# Reshaping a minibinder for a PIN domain nuclease

The target is a PIN domain nuclease from a bacterial toxin-antitoxin system: MNLLLDTHIALWAIGDNPNLPQKAKELIMDPDNSVYFSSVSTWEVMMKHDAPHTNLSLTASEFVEYCEEAGYFQLNMNNKHVVAASRLDTSEAENHGHKDPFDRLLLAQAKAENYSFLTHDSKIEWYNEKCVIKV

The starting design is a 94-residue minibinder: SLNIGGYPSVVLQKILFTMLKYMKKYVPDKEAVEEVQKLVREGKPVSPDLLYSLVGQVDNEKAREKYREILDGIVAGESPKKILERIEKFAKEN

Here is the predicted structure of the unmutated complex.
Amino acid sequence: MNLLLDTHIALWAIGDNPNLPQKAKELIMDPDNSVYFSSVSTWEVMMKHDAPHTNLSLTASEFVEYCEEAGYFQLNMNNKHVVAASRLDTSEAENHGHKDPFDRLLLAQAKAENYSFLTHDSKIEWYNEKCVIKV
Amino acid sequence: SLNIGGYPSVVLQKILFTMLKYMKKYVPDKEAVEEVQKLVREGKPVSPDLLYSLVGQVDNEKAREKYREILDGIVAGESPKKILERIEKFAKEN
């Protein structure tokens, strides 16, 4: 499987965070699975680092370095991915007040590339996409 | 122990599980390798001595030397990306 990590899963994996679910560990450690991180997640990390209320100590540059050193492959965002995001059915997420643009872009990338999207966030299930693996 | 080499735990698990997966075809006692793989999957302690003992059971001289070099790199805390590339390259070529 080609696994695209959501931003929290990637941060927990590289930071040795105990919040990383056991099912996520099992999928990431499987040698038959290729693990990817997105430039969308790098952008999210940059924003959390710059934001006074989150004050994430990790820089975008460090995030990329640590993910690559962990053996995770880059998945760069391109226009195909953005167009795919515009075509997602967002109606159920919007009915629940969910407007996370990073989740929408990450999910769209996974769908466009036929990757599995690894996430802890149950709100992603509102998009009804088969590529989601909830951990 | 899963603190070998100073890696994040899930990164160490992937490196060790990947090494053991490809090394297993050279080890007559497949069950011994599978027991250690189970410990790694469960995040339980695995001593360097146990890992070196399995490498010593590799019954192909070239493979034994290669997997010993790989394990030495893991214990020393070498880059996981480079270690995974070496494992997969050797497995593909042999």

The binder's first helix lies across a largely hydrophobic target surface formed by A13, I14, L20, I28, M29 and P31, flanked by the acidic D16 and D32. The start of its fifth helix meets target E69 and A70.

All structures and binding changes here are computed predictions, with no measurements behind them. Each design makes one replacement in the incumbent, the best design so far.

## S9T

Binder S9, in the first helix, hydrogen-bonds to target D16 through both backbone and side chain. Does threonine leave binding increased, decreased or unchanged?

Greatly increased, the model predicts, and S9T joins the incumbent. T9 makes the same bonds, so the contacts don't explain the gain. Its extra methyl group may help hold the hydroxyl in position.

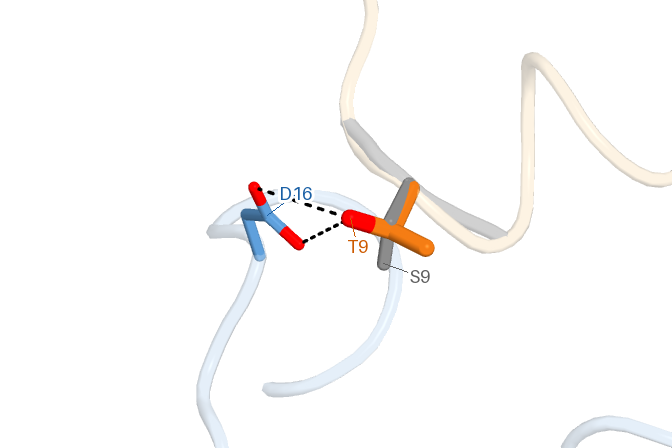
S9T beside target D16, with the old side chain gray, the new one orange and target residues blue. In every panel, a dashed line is a polar contact in that particular model; the text counts only contacts that most of the models share.

## K14N

Binder K14 reaches from the first helix to hydrogen-bond with the target backbone at I28, D30 and N33, and rests against M29. Is asparagine positive, negative or null for affinity?

Strongly negative, by prediction. The model cannot place this binder reliably, probably because asparagine is too short to reach those backbone oxygens and lacks the positive charge that suits them.

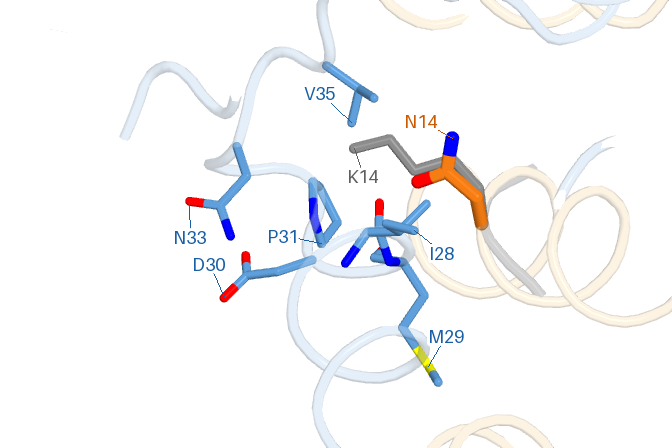
K14N, laid onto the earlier design's pose, with target I28, M29, D30, P31, N33 and V35.

## K21Y

Farther along that helix, binder K21 touches target P31 and forms a salt bridge with D32. Would tyrosine compromise the binder's hold?

Yes, the predicted hold loosens. Y21 still meets P31, but the salt bridge disappears, as does binder T18's contact with P31. Losing the charge pair is the likely cost.

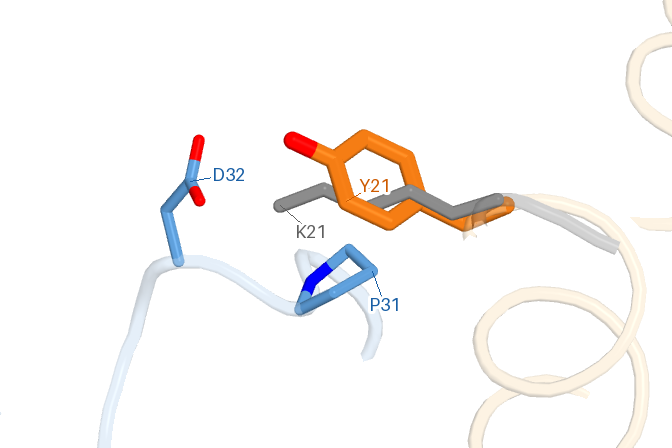
K21Y with target P31 and D32.

## T18L

Binder T18, also in the first helix, sits against target P31. Does leucine weaken or strengthen the grip?

It weakens the modelled grip severely, leaving no dependable bound arrangement. There are no new contacts to read, but the larger side chain may not fit so close to the target's loop.

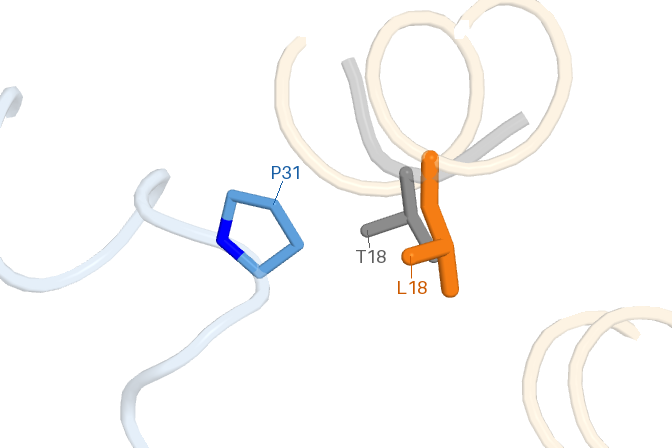
T18L with target P31.

## P80A

Binder P80 opens the fifth helix, nestled against target E69 and A70. With alanine, does binding rise, fall or stay put?

Predicted binding rises, and P80A is carried forward. A80 keeps the A70 contact and gains a backbone-to-backbone hydrogen bond with target E69, while binder S79 trades its hydrogen bond to that residue for simple contact. Proline has no backbone NH to donate, so supplying one plausibly explains the gain.

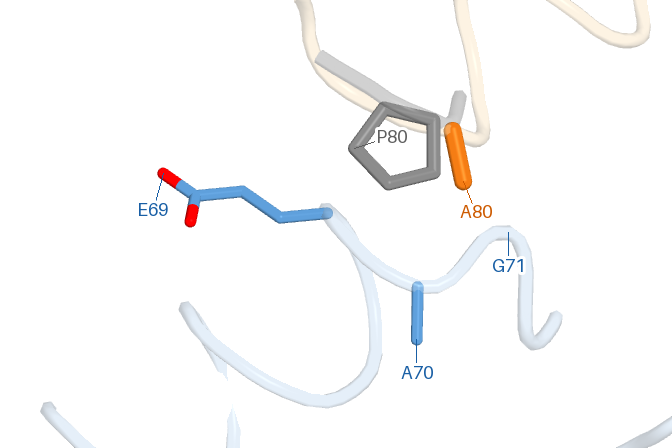
P80A with target E69, A70 and G71.

## V11F

Binder V11, in the first helix, contacts target A70. Is phenylalanine a plus, a minus or neutral for affinity?

A large minus in the computed ranking. F11 touches target I14 as well as A70, and binder K81 gains target G71, but binder P8 loses I14. The ring probably crowds a tight space and shifts its neighbors.

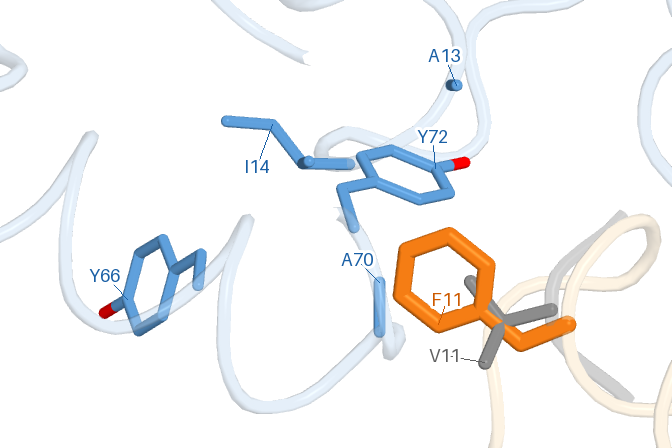
V11F with target A13, I14, Y66, A70 and Y72.

## L84H

Binder L84, in the fifth helix, only grazes target A70 and G71. Would histidine undermine the hold?

Unlikely; the predicted hold stays about the same, and the incumbent keeps leucine. H84 just brushes G71, suggesting that neither side chain contributes much.

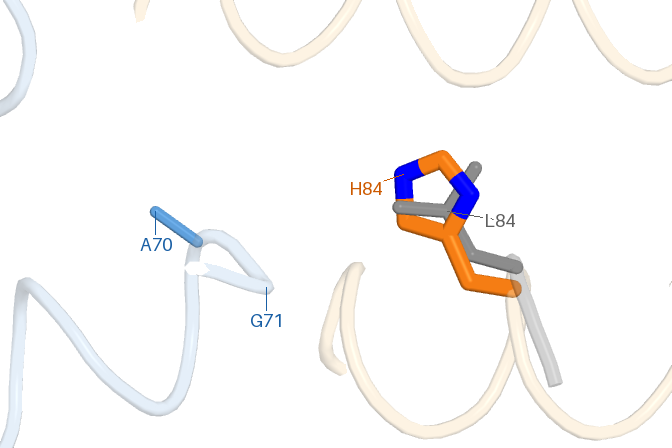
L84H with target A70 and G71.

## F17L

In the incumbent, F17 of the first helix leans on target P31. Does leucine loosen or tighten the grip?

It tightens the modelled grip, and F17L enters the incumbent. L17 touches both target M29 and P31. Binder K14 gains contact with target D30, while binder T18 eases away from P31. A smaller, more flexible hydrophobic group seems to fit this surface better than a flat ring.

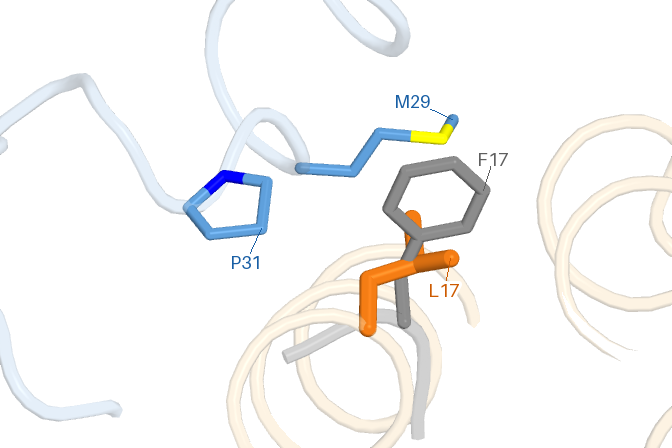
F17L with target M29 and P31.

## K81Q

Binder K81, in the fifth helix, lies against target E68 and E69 and bonds backbone to backbone with the latter. Does glutamine increase binding, decrease it or leave it unchanged?

Predicted binding is essentially unchanged, so lysine stays. Q81 preserves these interactions, which suggests that the backbone matters more here than the charge, despite the acidic neighbors.

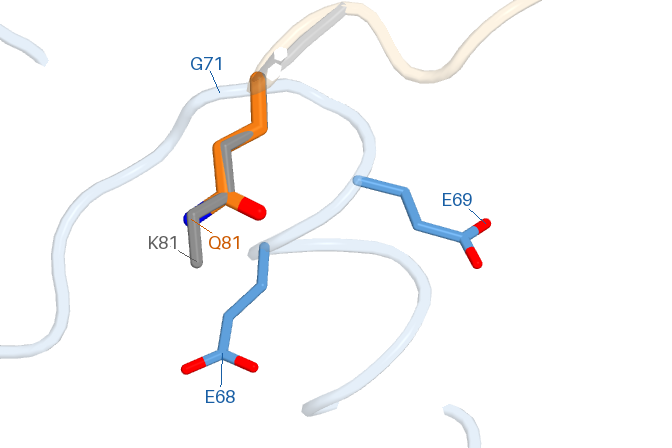
K81Q with target E68, E69 and G71.

## L17G

Binder L17 now spans target M29 and P31. Is glycine positive, negative or null for affinity?

Negative, the model predicts. G17 retains only a faint contact with P31. Removing the side chain probably sacrifices hydrophobic packing, and glycine may also make the helix less stable.

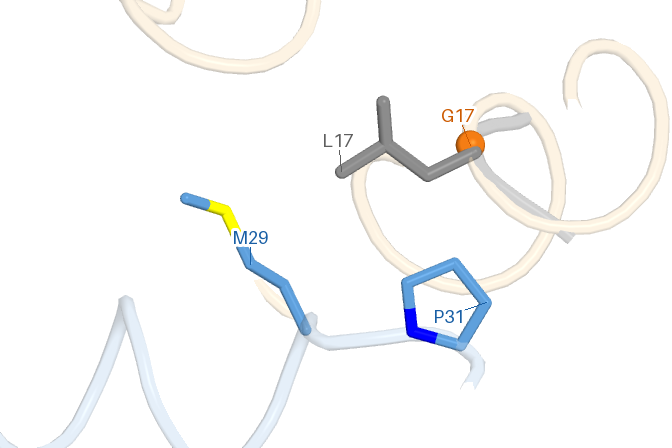
L17G with target M29 and P31.

## L84R

Binder L84 sits at the fringe of the site, skimming target A70 and G71. Would arginine compromise the hold?

Probably not; the computed hold is much the same, and the incumbent stands. R84 reaches target F73, but binder K14 loses its packing against target D30, and binder K81 loses target E68. These changes may be minor or may offset each other.

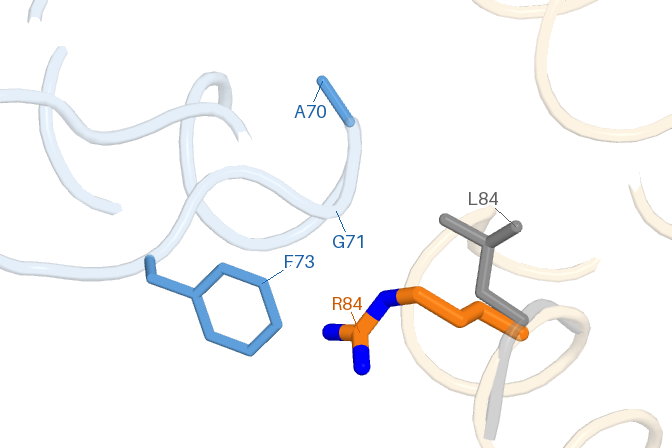
L84R with target A70, G71 and F73.

## E69K

The binder's own E69, in its fourth helix, has no lasting contact with the target. Does reversing its charge with lysine weaken or strengthen the grip?

Neither, by prediction, and the replacement is not kept. K69 also stays clear of the target, presumably too distant for its charge to matter.

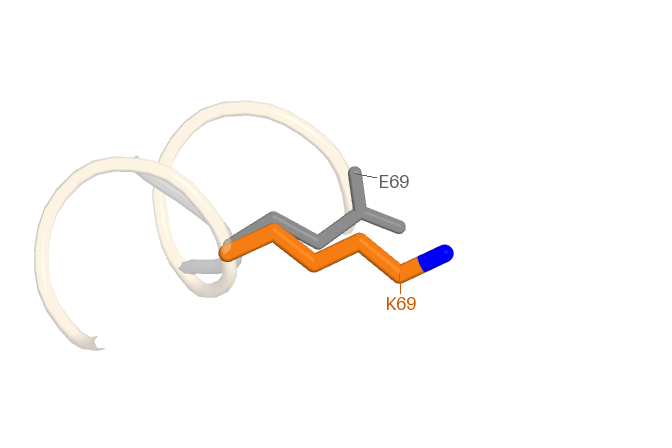
Binder replacement E69K, with no target residue near enough to draw.

## P8S

Binder P8, in the loop before the first helix, rests on target I14 and D16. With serine, is binding higher, lower or unchanged?

About unchanged in the model, so proline remains. S8 keeps the D16 contact, gives up I14 and hydrogen-bonds to the backbone of target A13. The polar bond may compensate for the lost hydrophobic contact.

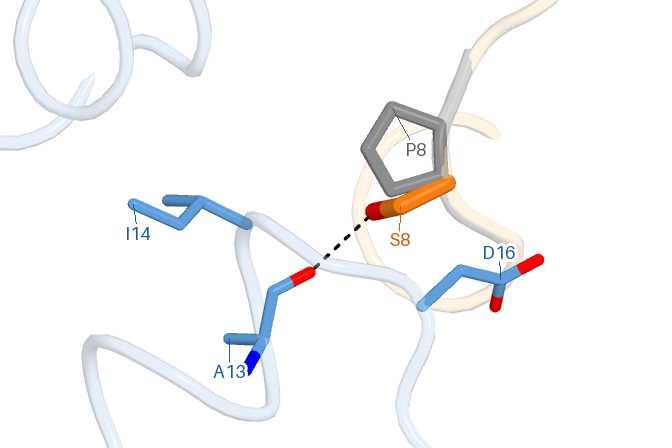
P8S with target A13, I14 and D16.

## K14R

Binder K14 bonds to the target backbone at I28, D30 and N33 while lying against M29 and D30. Is arginine favorable, unfavorable or neutral for affinity?

Neutral, as predicted by the model, and lysine is retained. R14 keeps the hydrogen bonds and the M29 contact, though not the packing against D30. Set beside asparagine, this suggests that the site needs a long, positively charged donor.

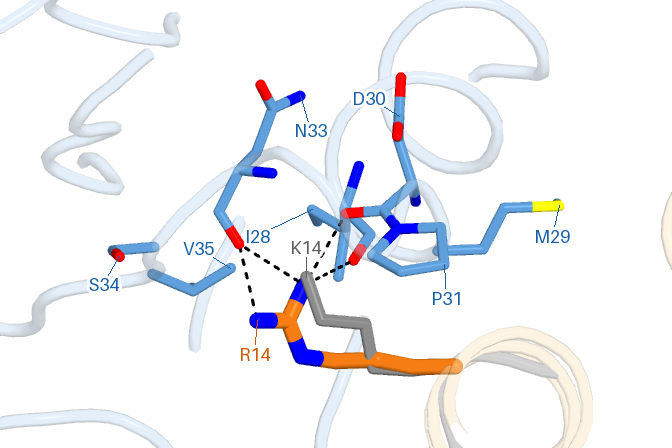
K14R with target I28, M29, D30, P31, N33, S34 and V35.

## R41Q

Binder R41 reaches from the second helix to touch target M29. Would glutamine erode the hold?

Unlikely; the expected hold is about the same, and the incumbent stays. Q41 also meets M29, so this contact apparently needs no charge.

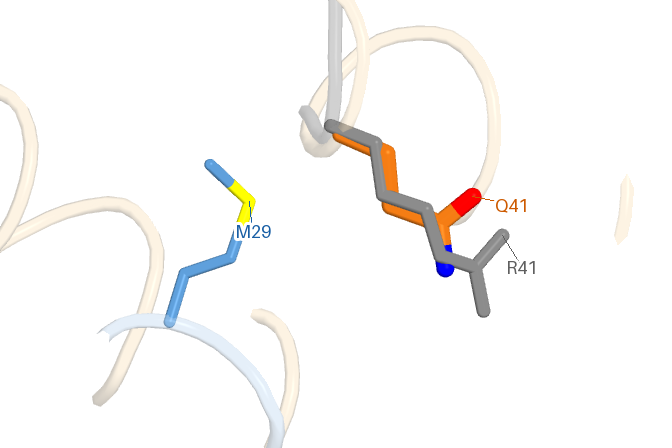
R41Q with target M29.

## T18S

Binder T18 by now makes only glancing contact with target P31. Does serine slacken or firm up the grip?

Neither; the modelled grip is essentially unchanged, and threonine stays. S18 brushes P31 just as lightly. Given the leucine result, staying small may matter more here than making contact.

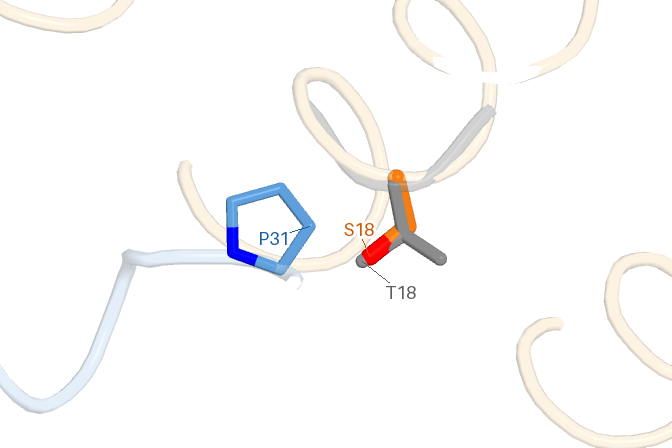
T18S with target P31.

## L84I

Binder L84 still lies just within reach of target A70 and G71. Does isoleucine raise binding, lower it or leave it alone?

Predicted binding stays level, and the replacement is not adopted. I84 makes no persistent target contact, and binder K14 loses its packing against target D30. As with histidine and arginine, the position appears peripheral.

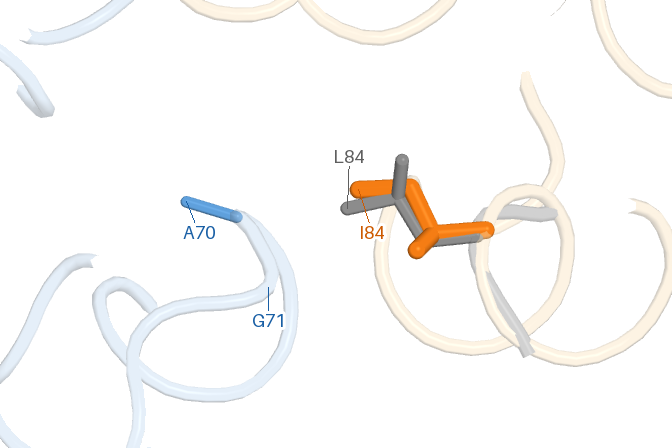
L84I with target A70 and G71.

## V10Q

Binder V10, in the first helix, tucks among target A13, L20, K25 and I28. Is glutamine positive, negative or null for affinity?

Sharply negative, the model predicts. Q10 touches A13 and hydrogen-bonds to its backbone, but loses the rest of the pocket. Binder T18 regains target P31, while binder P8 loses target I14 and binder K81 loses its backbone bond to target E69. A longer, polar side chain probably fits this greasy hollow poorly and shifts the whole binder.

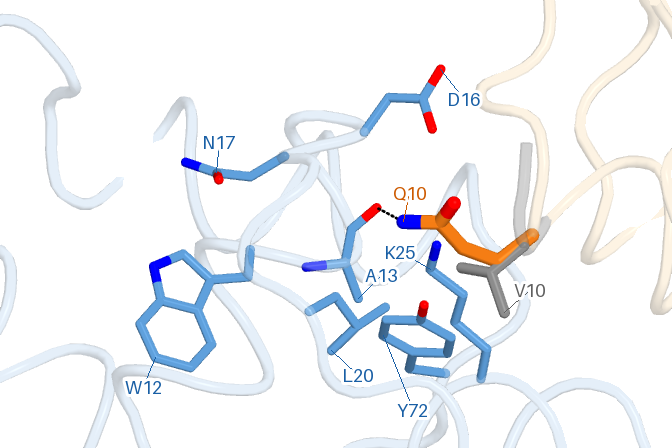
V10Q with target W12, A13, D16, N17, L20, K25 and Y72.

## The overall best design

The best design carries S9T, P80A and F17L. It has a confidently modelled interface and is predicted to bind far better than the start.

Its sequence is: SLNIGGYPTVVLQKILLTMLKYMKKYVPDKEAVEEVQKLVREGKPVSPDLLYSLVGQVDNEKAREKYREILDGIVAGESAKKILERIEKFAKEN

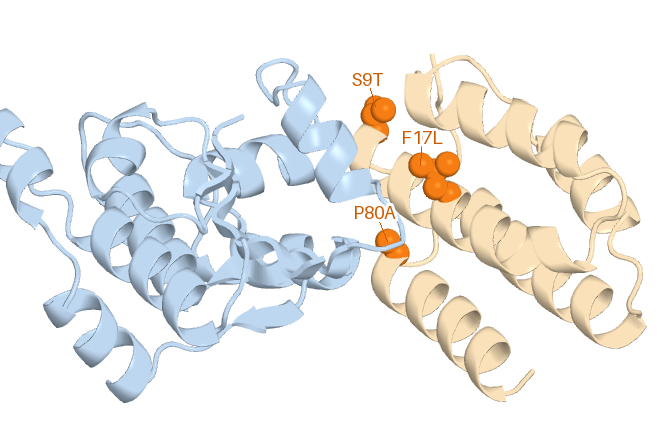
The whole final complex, with the target pale blue, the binder pale orange and the side chains of T9, L17 and A80 as orange spheres.

## What this target wants from a binder

The predictions favor an interface carried by the binder's first helix. Compact hydrophobic side chains suit position 10, in the pocket of target A13, L20, K25 and I28, and position 11, against target A70. At binder position 17, leucine does better than phenylalanine or glycine over target M29 and P31.

Around that core, they favor threonine at position 9 to engage target D16, lysine or arginine at 14 to reach the target backbone at I28, D30 and N33, and lysine at 21 to pair with target D32. The fifth helix appears to work mainly through backbone bonds from positions 80 and 81 to target E69, with alanine preferred to proline at 80. Binder positions 8, 41, 69, 81 and 84 tolerate the replacements tried.

The predictions argue against added bulk at binder positions 11 and 18, a longer polar side chain at 10, a short neutral one at 14, an empty position 17 and loss of the salt bridge at 21.